Designing a nanobody against a Catenovulum UPF0033 protein

The target was a UPF0033 domain-containing protein from Catenovulum.

Target sequence: MRFSLDSTGQMCPMPLLNLKLLLKNCKTGDTIEQSITDKTSLKDIPAWLENKGHQVEIIEKSDGTYLIKSLIL

Starting nanobody, numbered sequentially along the chain: EVQLVESGGGLVQPGGSLRLSCAASGSTVSGFAGAWYRQAPGKGRELVAGINTRGGTNYADSVKGRFTISRDNAKNTLYLQMNSLRPEDTAVYYCAFAKLSIGSGPDIEYWGQGTLVTVSS

The two are predicted to dock like this:
Amino acid sequence: MRFSLDSTGQMCPMPLLNLKLLLKNCKTGDTIEQSITDKTSLKDIPAWLENKGHQVEIIEKSDGTYLIKSLIL
Amino acid sequence: EVQLVESGGGLVQPGGSLRLSCAASGSTVSGFAGAWYRQAPGKGRELVAGINTRGGTNYADSVKGRFTISRDNAKNTLYLQMNSLRPEDTAVYYCAFAKLSIGSGPDIEYWGQGTLVTVSS
């Protein structure tokens, strides 16, 4: 299943905490697309996801927001 | 083990104010980010306000200017001052403290049992 999470305007660590809450509802093969603006979260979320064993891709959007796409493994 | 006890919820008329408290016991939480979430009937839990260990705050757009998160590390307590309350603020409010590991080590998070806030005339 594909999930979306809007964390624009939030500062570390709130985007990561919200991501962790969403992950409790995810199964292997699910995907999450999370929008963020916080630069600390841009570094911390991919690191956290990869340490948990998930795959991650970061896309910079034209409006200066970032989309973190994760595949839950 | 840390235990969180919320207090300050209740029934209030629109336009009224409430102050929620979340007292932590068992261990200090000064190194943890604090947050208030809420859950209305039939909806998911949403972030209301957060405060990081450096004092930076986050607010949901729907509560900006009306709610204020604060913490008192000496009392090991998190607060939410809720002013200008509206019926759509009706929910169970949960406090949380979290320290999420980026490297090795476990993520740590604690949640309260919730306190009901009802805003109704």

All structures and binding effects here were computed rather than measured, and they may be mistaken.

The first mutant combined A33L in the binder's CDR1 loop with A98F and D107V in CDR3. The starting design had no reliable placement on the target, so the old residues' contacts were unknown. With these changes made, binding was predicted to be poorer. The mutant could not be placed reliably either, leaving the loss unexplained.

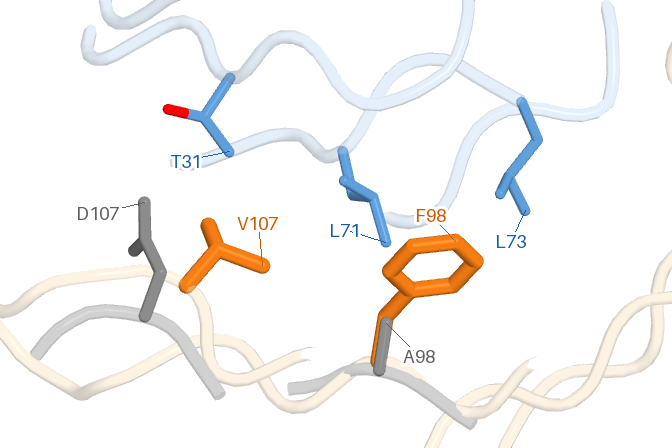
D107V and A98F near target Thr31, Leu71 and Leu73, with the old binder laid onto the new pose (old side chains gray, new ones orange, target residues blue). In every panel, a dashed line is a polar contact in that particular model; some don't hold up in repeat predictions, and the text doesn't count them.

The next mutant paired A33L with G34A, at adjacent CDR1 positions with no known partners. Its predicted binding trailed that of the running best, still the starting design. The pose remained uncertain, and neither change could be blamed alone.

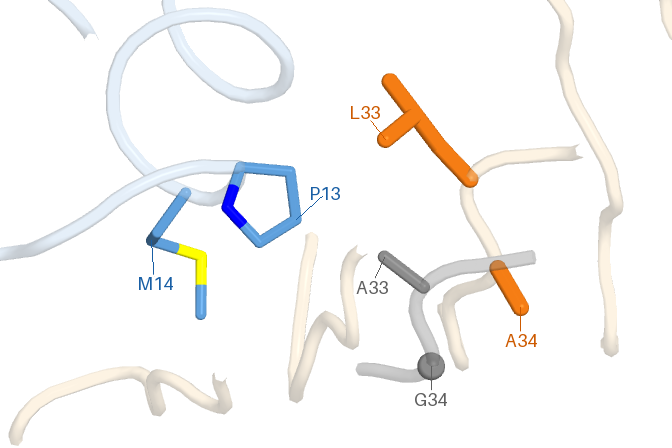
A33L and G34A beside target Pro13 and Met14.

G103N and E109D altered two CDR3 residues whose contacts were also unknown. With them, the modelled binder appeared to bind about as tightly as before. No dependable pose emerged, and the changes were dropped.

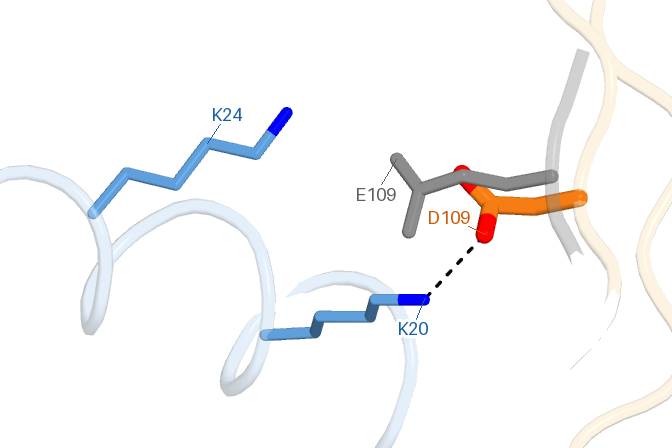
E109D with target Lys20 and Lys24.

G34K and G56L put large side chains in place of glycines in CDR1 and CDR2, neither with an assigned contact. Here the pair lowered predicted binding. Glycine fits spaces and backbone shapes that other residues cannot, but without a trustworthy pose that explanation was only a guess.

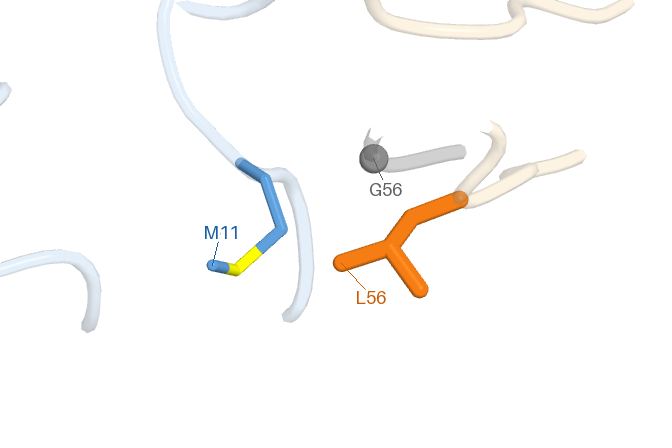
G56L beside target Met11.

A33V and G34K in CDR1 came with I102G in CDR3, again at positions without established partners. Once these were made, binding was expected to be poorer. The binder's placement stayed unresolved, so contacts offered no reason.

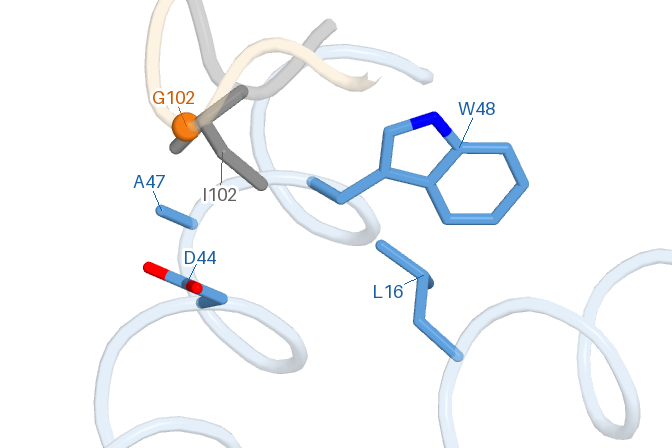
I102G with target Leu16, Asp44, Ala47 and Trp48.

Another mutant joined G34K to T57A in CDR2 and S101D in CDR3, none replacing a residue with known contacts. Its computed binding fell short of the running best's, and its pose was unsettled. Every mutant that replaced binder Gly34 had lost ground, suggesting a preference for glycine, although that position was never changed alone.

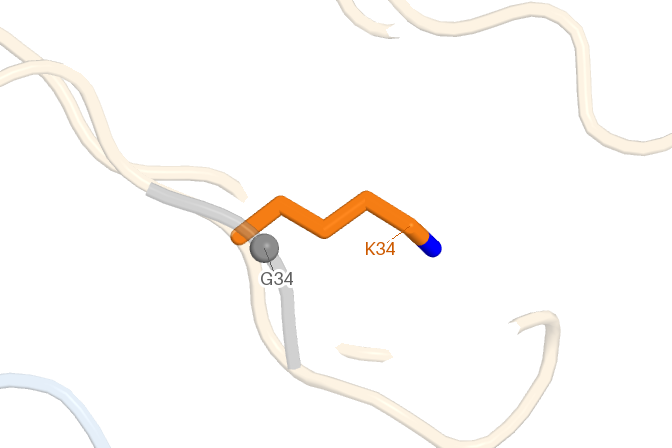
G34K, with no target residue near enough to draw.

N58M replaced a CDR2 asparagine whose surroundings were uncertain. With it, the binder was predicted to hold the target about as tightly as before. The model did now settle on a pose, with binder Met58 against target Gln10 and Met14. That packing brought no clear gain, and the starting design remained the running best.

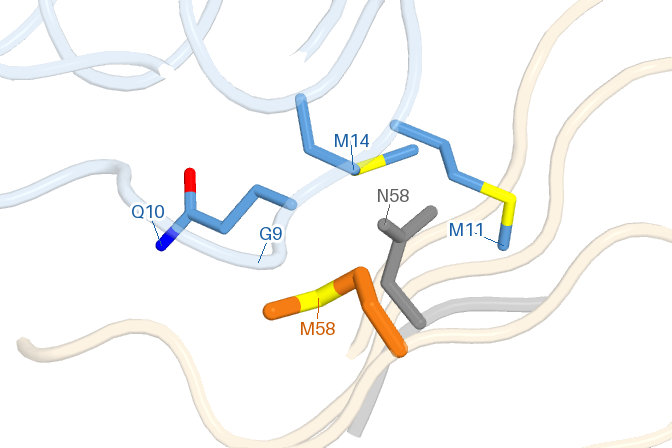
N58M among target Gly9, Gln10, Met11 and Met14.

G31K, N58D and S101K placed a charge in each CDR, at sites with no defined contacts in the starting design. Here the changes raised predicted binding, and all three were carried forward. Binder Asp58 lay against target Gln10 and Met11 and hydrogen-bonded to the Met11 backbone, while neither new lysine found a lasting partner. A carboxylate is a good acceptor for an exposed backbone NH in a loop, so Asp58 was a plausible contributor, though its effect was not isolated.

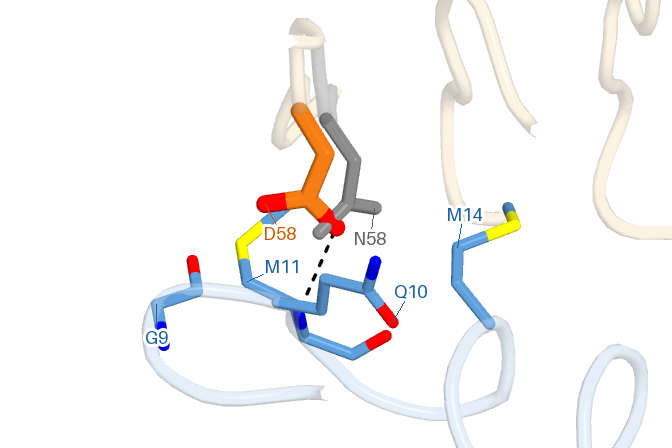
N58D among target Gly9, Gln10, Met11 and Met14.

G50L and G103D replaced glycines in CDR2 and CDR3 that had grazed target Met14 and Asn51, respectively. With both made, binding was predicted to be far poorer. The mutant no longer had a reliable pose. Leucine may have crowded the interface, or aspartate may have disturbed CDR3.

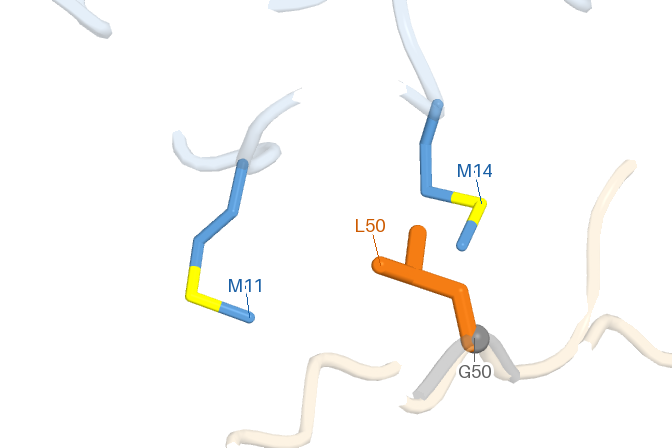
G50L near target Met11 and Met14, with the mutant laid onto the earlier design's pose.

N52Q and D107E each lengthened a side chain by one carbon. Binder Asn52, in CDR2, had brushed target Met11 and Cys12. Binder Asp107 had formed a salt bridge with target Lys20, and had both packed against and hydrogen-bonded to target Trp48. Predicted binding by this mutant trailed the running best by a wide margin, and the pose became uncertain. Because the functional groups were unchanged, reach probably mattered at one or both sites.

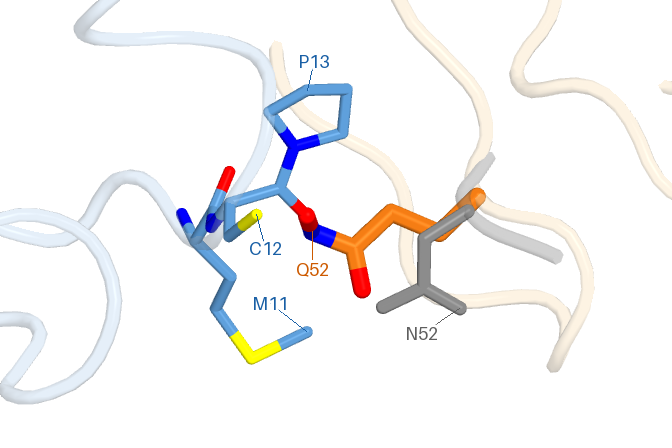
N52Q beside target Met11, Cys12 and Pro13.

A98D replaced a CDR3 alanine that had rested on target Leu17. With it, the modelled binder appeared to bind more tightly, and it became the running best. Binder Asp98 kept the Leu17 contact and added a salt bridge to target Lys20, a likely source of the gain. The pose also shifted. Binder Leu47, in the framework, met target Leu17 and Asn18, and binder Asn52 hydrogen-bonded to the target Cys12 backbone. Meanwhile, binder Ala35 left target Met14, and binder Tyr37 left target Asn18.

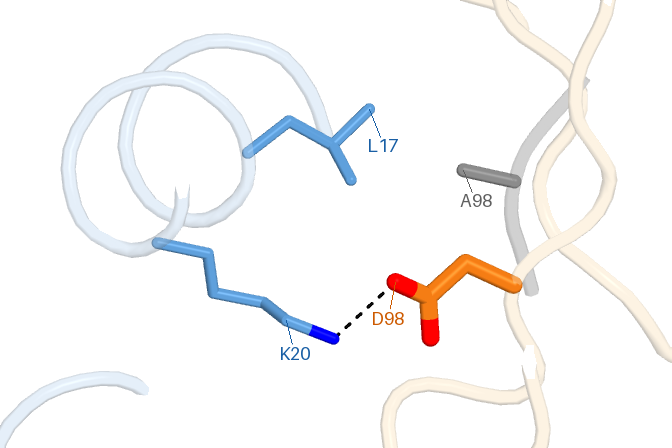
A98D with target Leu17 and Lys20.

A33T and G103A came next. Binder Ala33 had sat against target Pro13, and the backbone of binder Gly103 had hydrogen-bonded to target Asn51. Here the pair raised predicted binding, and both were kept. Thr33 reached target Leu17 as well as Pro13, whereas Ala103 only skimmed Asn51. The backbones of binder Lys101 and Gly105 gained hydrogen bonds to target Asn51 and Lys52, respectively, and binder Asp58 gained packing against target Met11. Some contacts were lost, including the bond from binder Asn52 to target Cys12. Fuller packing by the branched threonine, a resettled CDR3, or both could have helped.

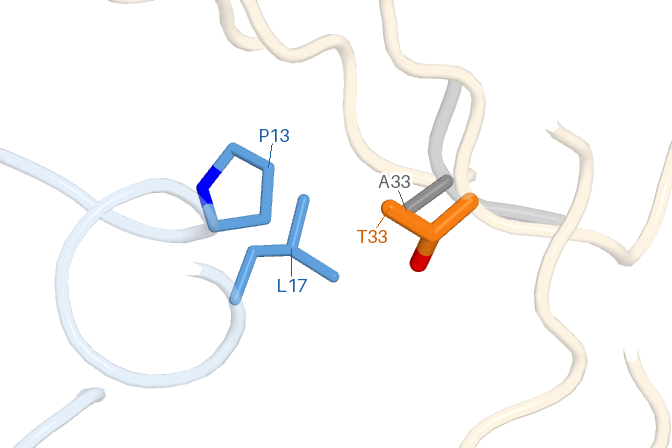
A33T beside target Pro13 and Leu17.

K31N replaced a lysine with no persistent target contact, and T33A removed the threonine spanning target Pro13 and Leu17. With these made, binding was expected to be poorer. Binder Asn31 found no steady partner, and Ala33 reached only Pro13. Binder Ile102 also lost its packing against target Trp48, among other rearrangements. This supported a role for Thr33, although an effect of removing the lysine's charge could not be excluded.

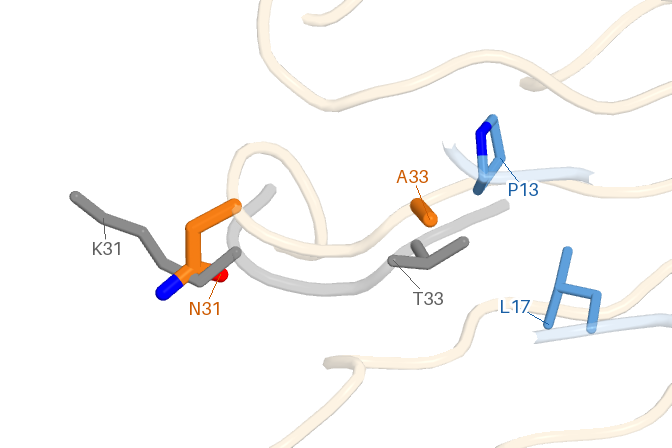
T33A and K31N, with target Pro13 and Leu17.

L100I exchanged a CDR3 leucine, which had touched target Leu16 and Leu17, for its isomer. Predicted binding by this mutant surpassed that of the running best, and the change was carried forward. Binder Ile100 packed only against Leu16, but the neighbouring Lys101 backbone gained a hydrogen bond to target Lys52. Isoleucine branches closer to the backbone and may have held the loop in a more suitable shape.

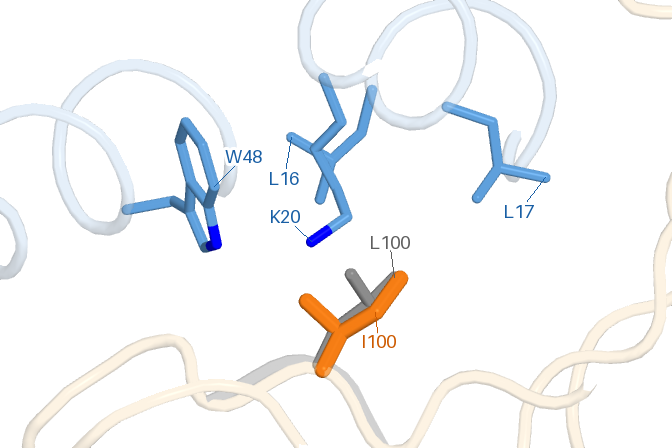
L100I among target Leu16, Leu17, Lys20 and Trp48.

I102G, S104G and E109D trimmed three CDR3 side chains. Binder Ile102 had nestled against Asp44, Ala47 and Trp48 on a target helix, Ser104 had grazed target Asn51, and Glu109 had formed salt bridges with target Lys20 and Lys24. With these changes, the binder was predicted to bind far less tightly. The glycines merely brushed Asn51, Asp109 had no stable partner, and binder Lys101 lost its backbone bonds to the target. Lost packing and lost charge pairing probably both mattered. E109D had appeared in a neutral mutant earlier, but in a binder without a defined pose.

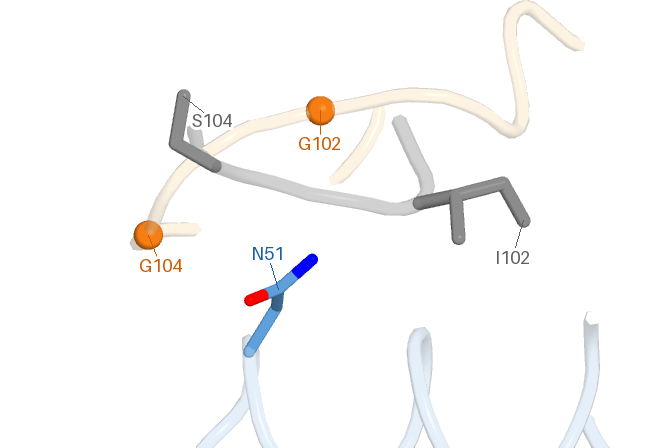
I102G and S104G near target Asn51, with the old binder laid onto the new pose.

G56E replaced a glycine lightly touching target Pro13, and K101Y replaced the lysine whose backbone bonded to target Asn51 and Lys52. Here the pair kept predicted binding roughly steady and was not adopted. Binder Glu56 stayed at the fringe of Pro13 and Tyr101 retained the backbone bonds, though binder Asp58 lost its packing against target Met11. Position 101 probably tolerated the swap because its main chain made the contacts.

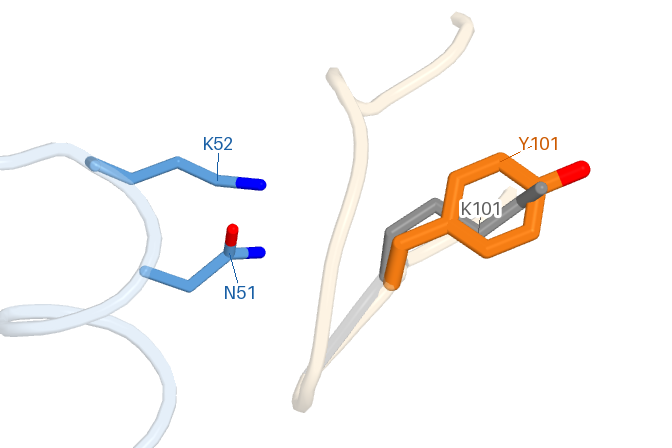
K101Y beside target Asn51 and Lys52.

G50W, G56R and D58E enlarged three CDR2 residues. Binder Gly50 had skimmed target Pro13, Met14 and Leu17, and Gly56 had skimmed Pro13. Binder Asp58 had packed against target Met11 and Met14 while bonding to the Met11 backbone. Once all three were made, binding was expected to be far poorer. Yet Trp50 lay against target Cys12, Pro13, Met14 and Leu17, Arg56 met Met11, and Glu58 preserved the aspartate's contacts. Binder Thr33, however, lost its hold on Pro13 and Leu17, so the added bulk may have displaced a better fit.

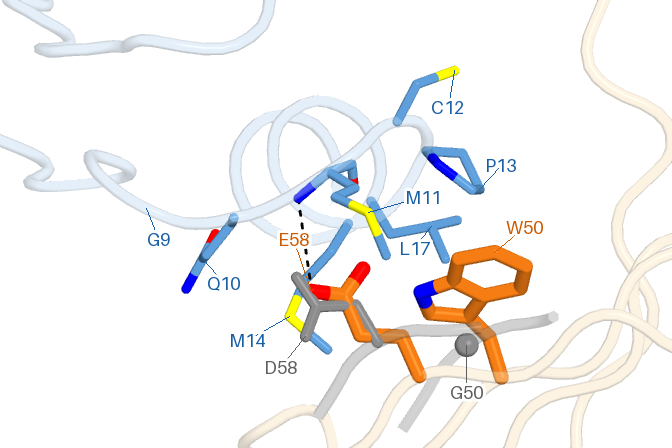
D58E and G50W with the target stretch from Gly9 to Met14 and target Leu17.

I100P, S104R and D107S altered CDR3. Binder Ile100 had leaned on target Leu16, and Ser104 had brushed target Asn51. Binder Asp107 had paired with target Lys20 and Lys52 and hydrogen-bonded to target Trp48. Predicted binding by this mutant fell far behind that of the running best. Pro100 and Arg104 made no lasting contact, Ser107 only grazed Lys52, binder Lys101 lost its backbone bonds, and binder Ile102 left Trp48. Removing the acid and constraining the backbone with proline could each have loosened the loop's grip.

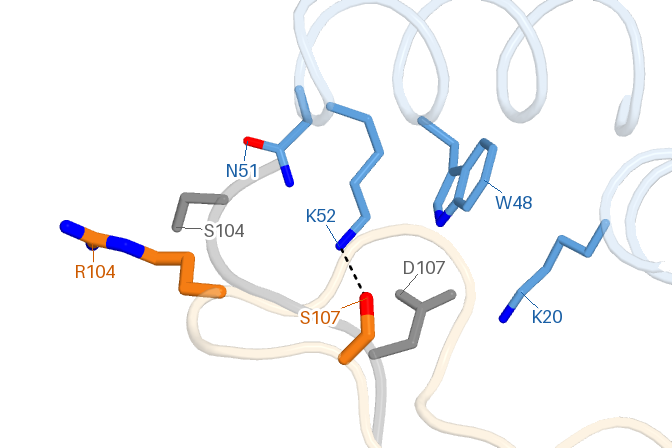
D107S and S104R with target Lys20, Trp48, Asn51 and Lys52.

The overall best design was the mutant that added L100I. It carried G31K, A33T, N58D, A98D, L100I, S101K and G103A, had a confidently modelled interface, and was predicted to bind far better than the start.

Final sequence: EVQLVESGGGLVQPGGSLRLSCAASGSTVSKFTGAWYRQAPGKGRELVAGINTRGGTDYADSVKGRFTISRDNAKNTLYLQMNSLRPEDTAVYYCAFDKIKIASGPDIEYWGQGTLVTVSS

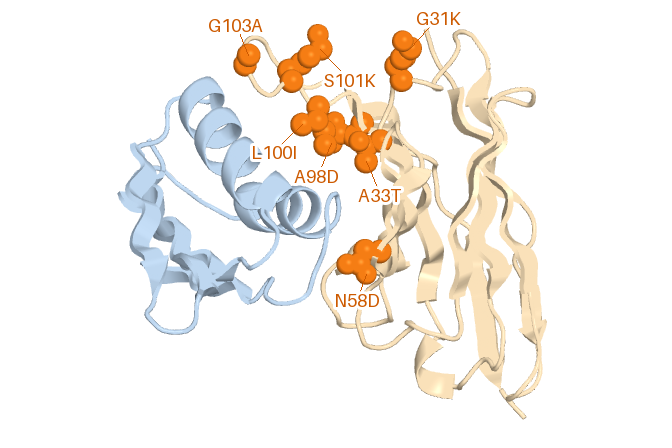
The whole final complex, with the target pale blue, the binder pale orange and side chains that differ from the start as orange spheres.

The predictions favored acidic CDR3 side chains facing the target's lysines: binder Asp98 with Lys20, Asp107 with Lys20 and Lys52, and Glu109 with Lys20 and Lys24. They also favored compact, branched side chains on its nonpolar surfaces, with binder Thr33 on target Pro13 and Leu17, Ile100 on target Leu16, and Ile102 on the target helix around Ala47 and Trp48. Binder Asp58 held the target Met11 backbone, and the main chain at binder positions 101 and 105 bonded to target Asn51 and Lys52. Framework Tyr37 and Leu47 added packing along the target helix running from Met14 past Leu21.

The predictions disfavored replacing binder Gly34, adding bulk at Gly50, lengthening Asn52, altering Asp107, putting proline at 100, or shortening Ile102 and Glu109. These warnings all came from mutants with several changes, so each is tentative. Overall, the models favored side chains of suitable length and charge, with CDR3's backbone bonds intact, over larger ones that simply touched more of the target.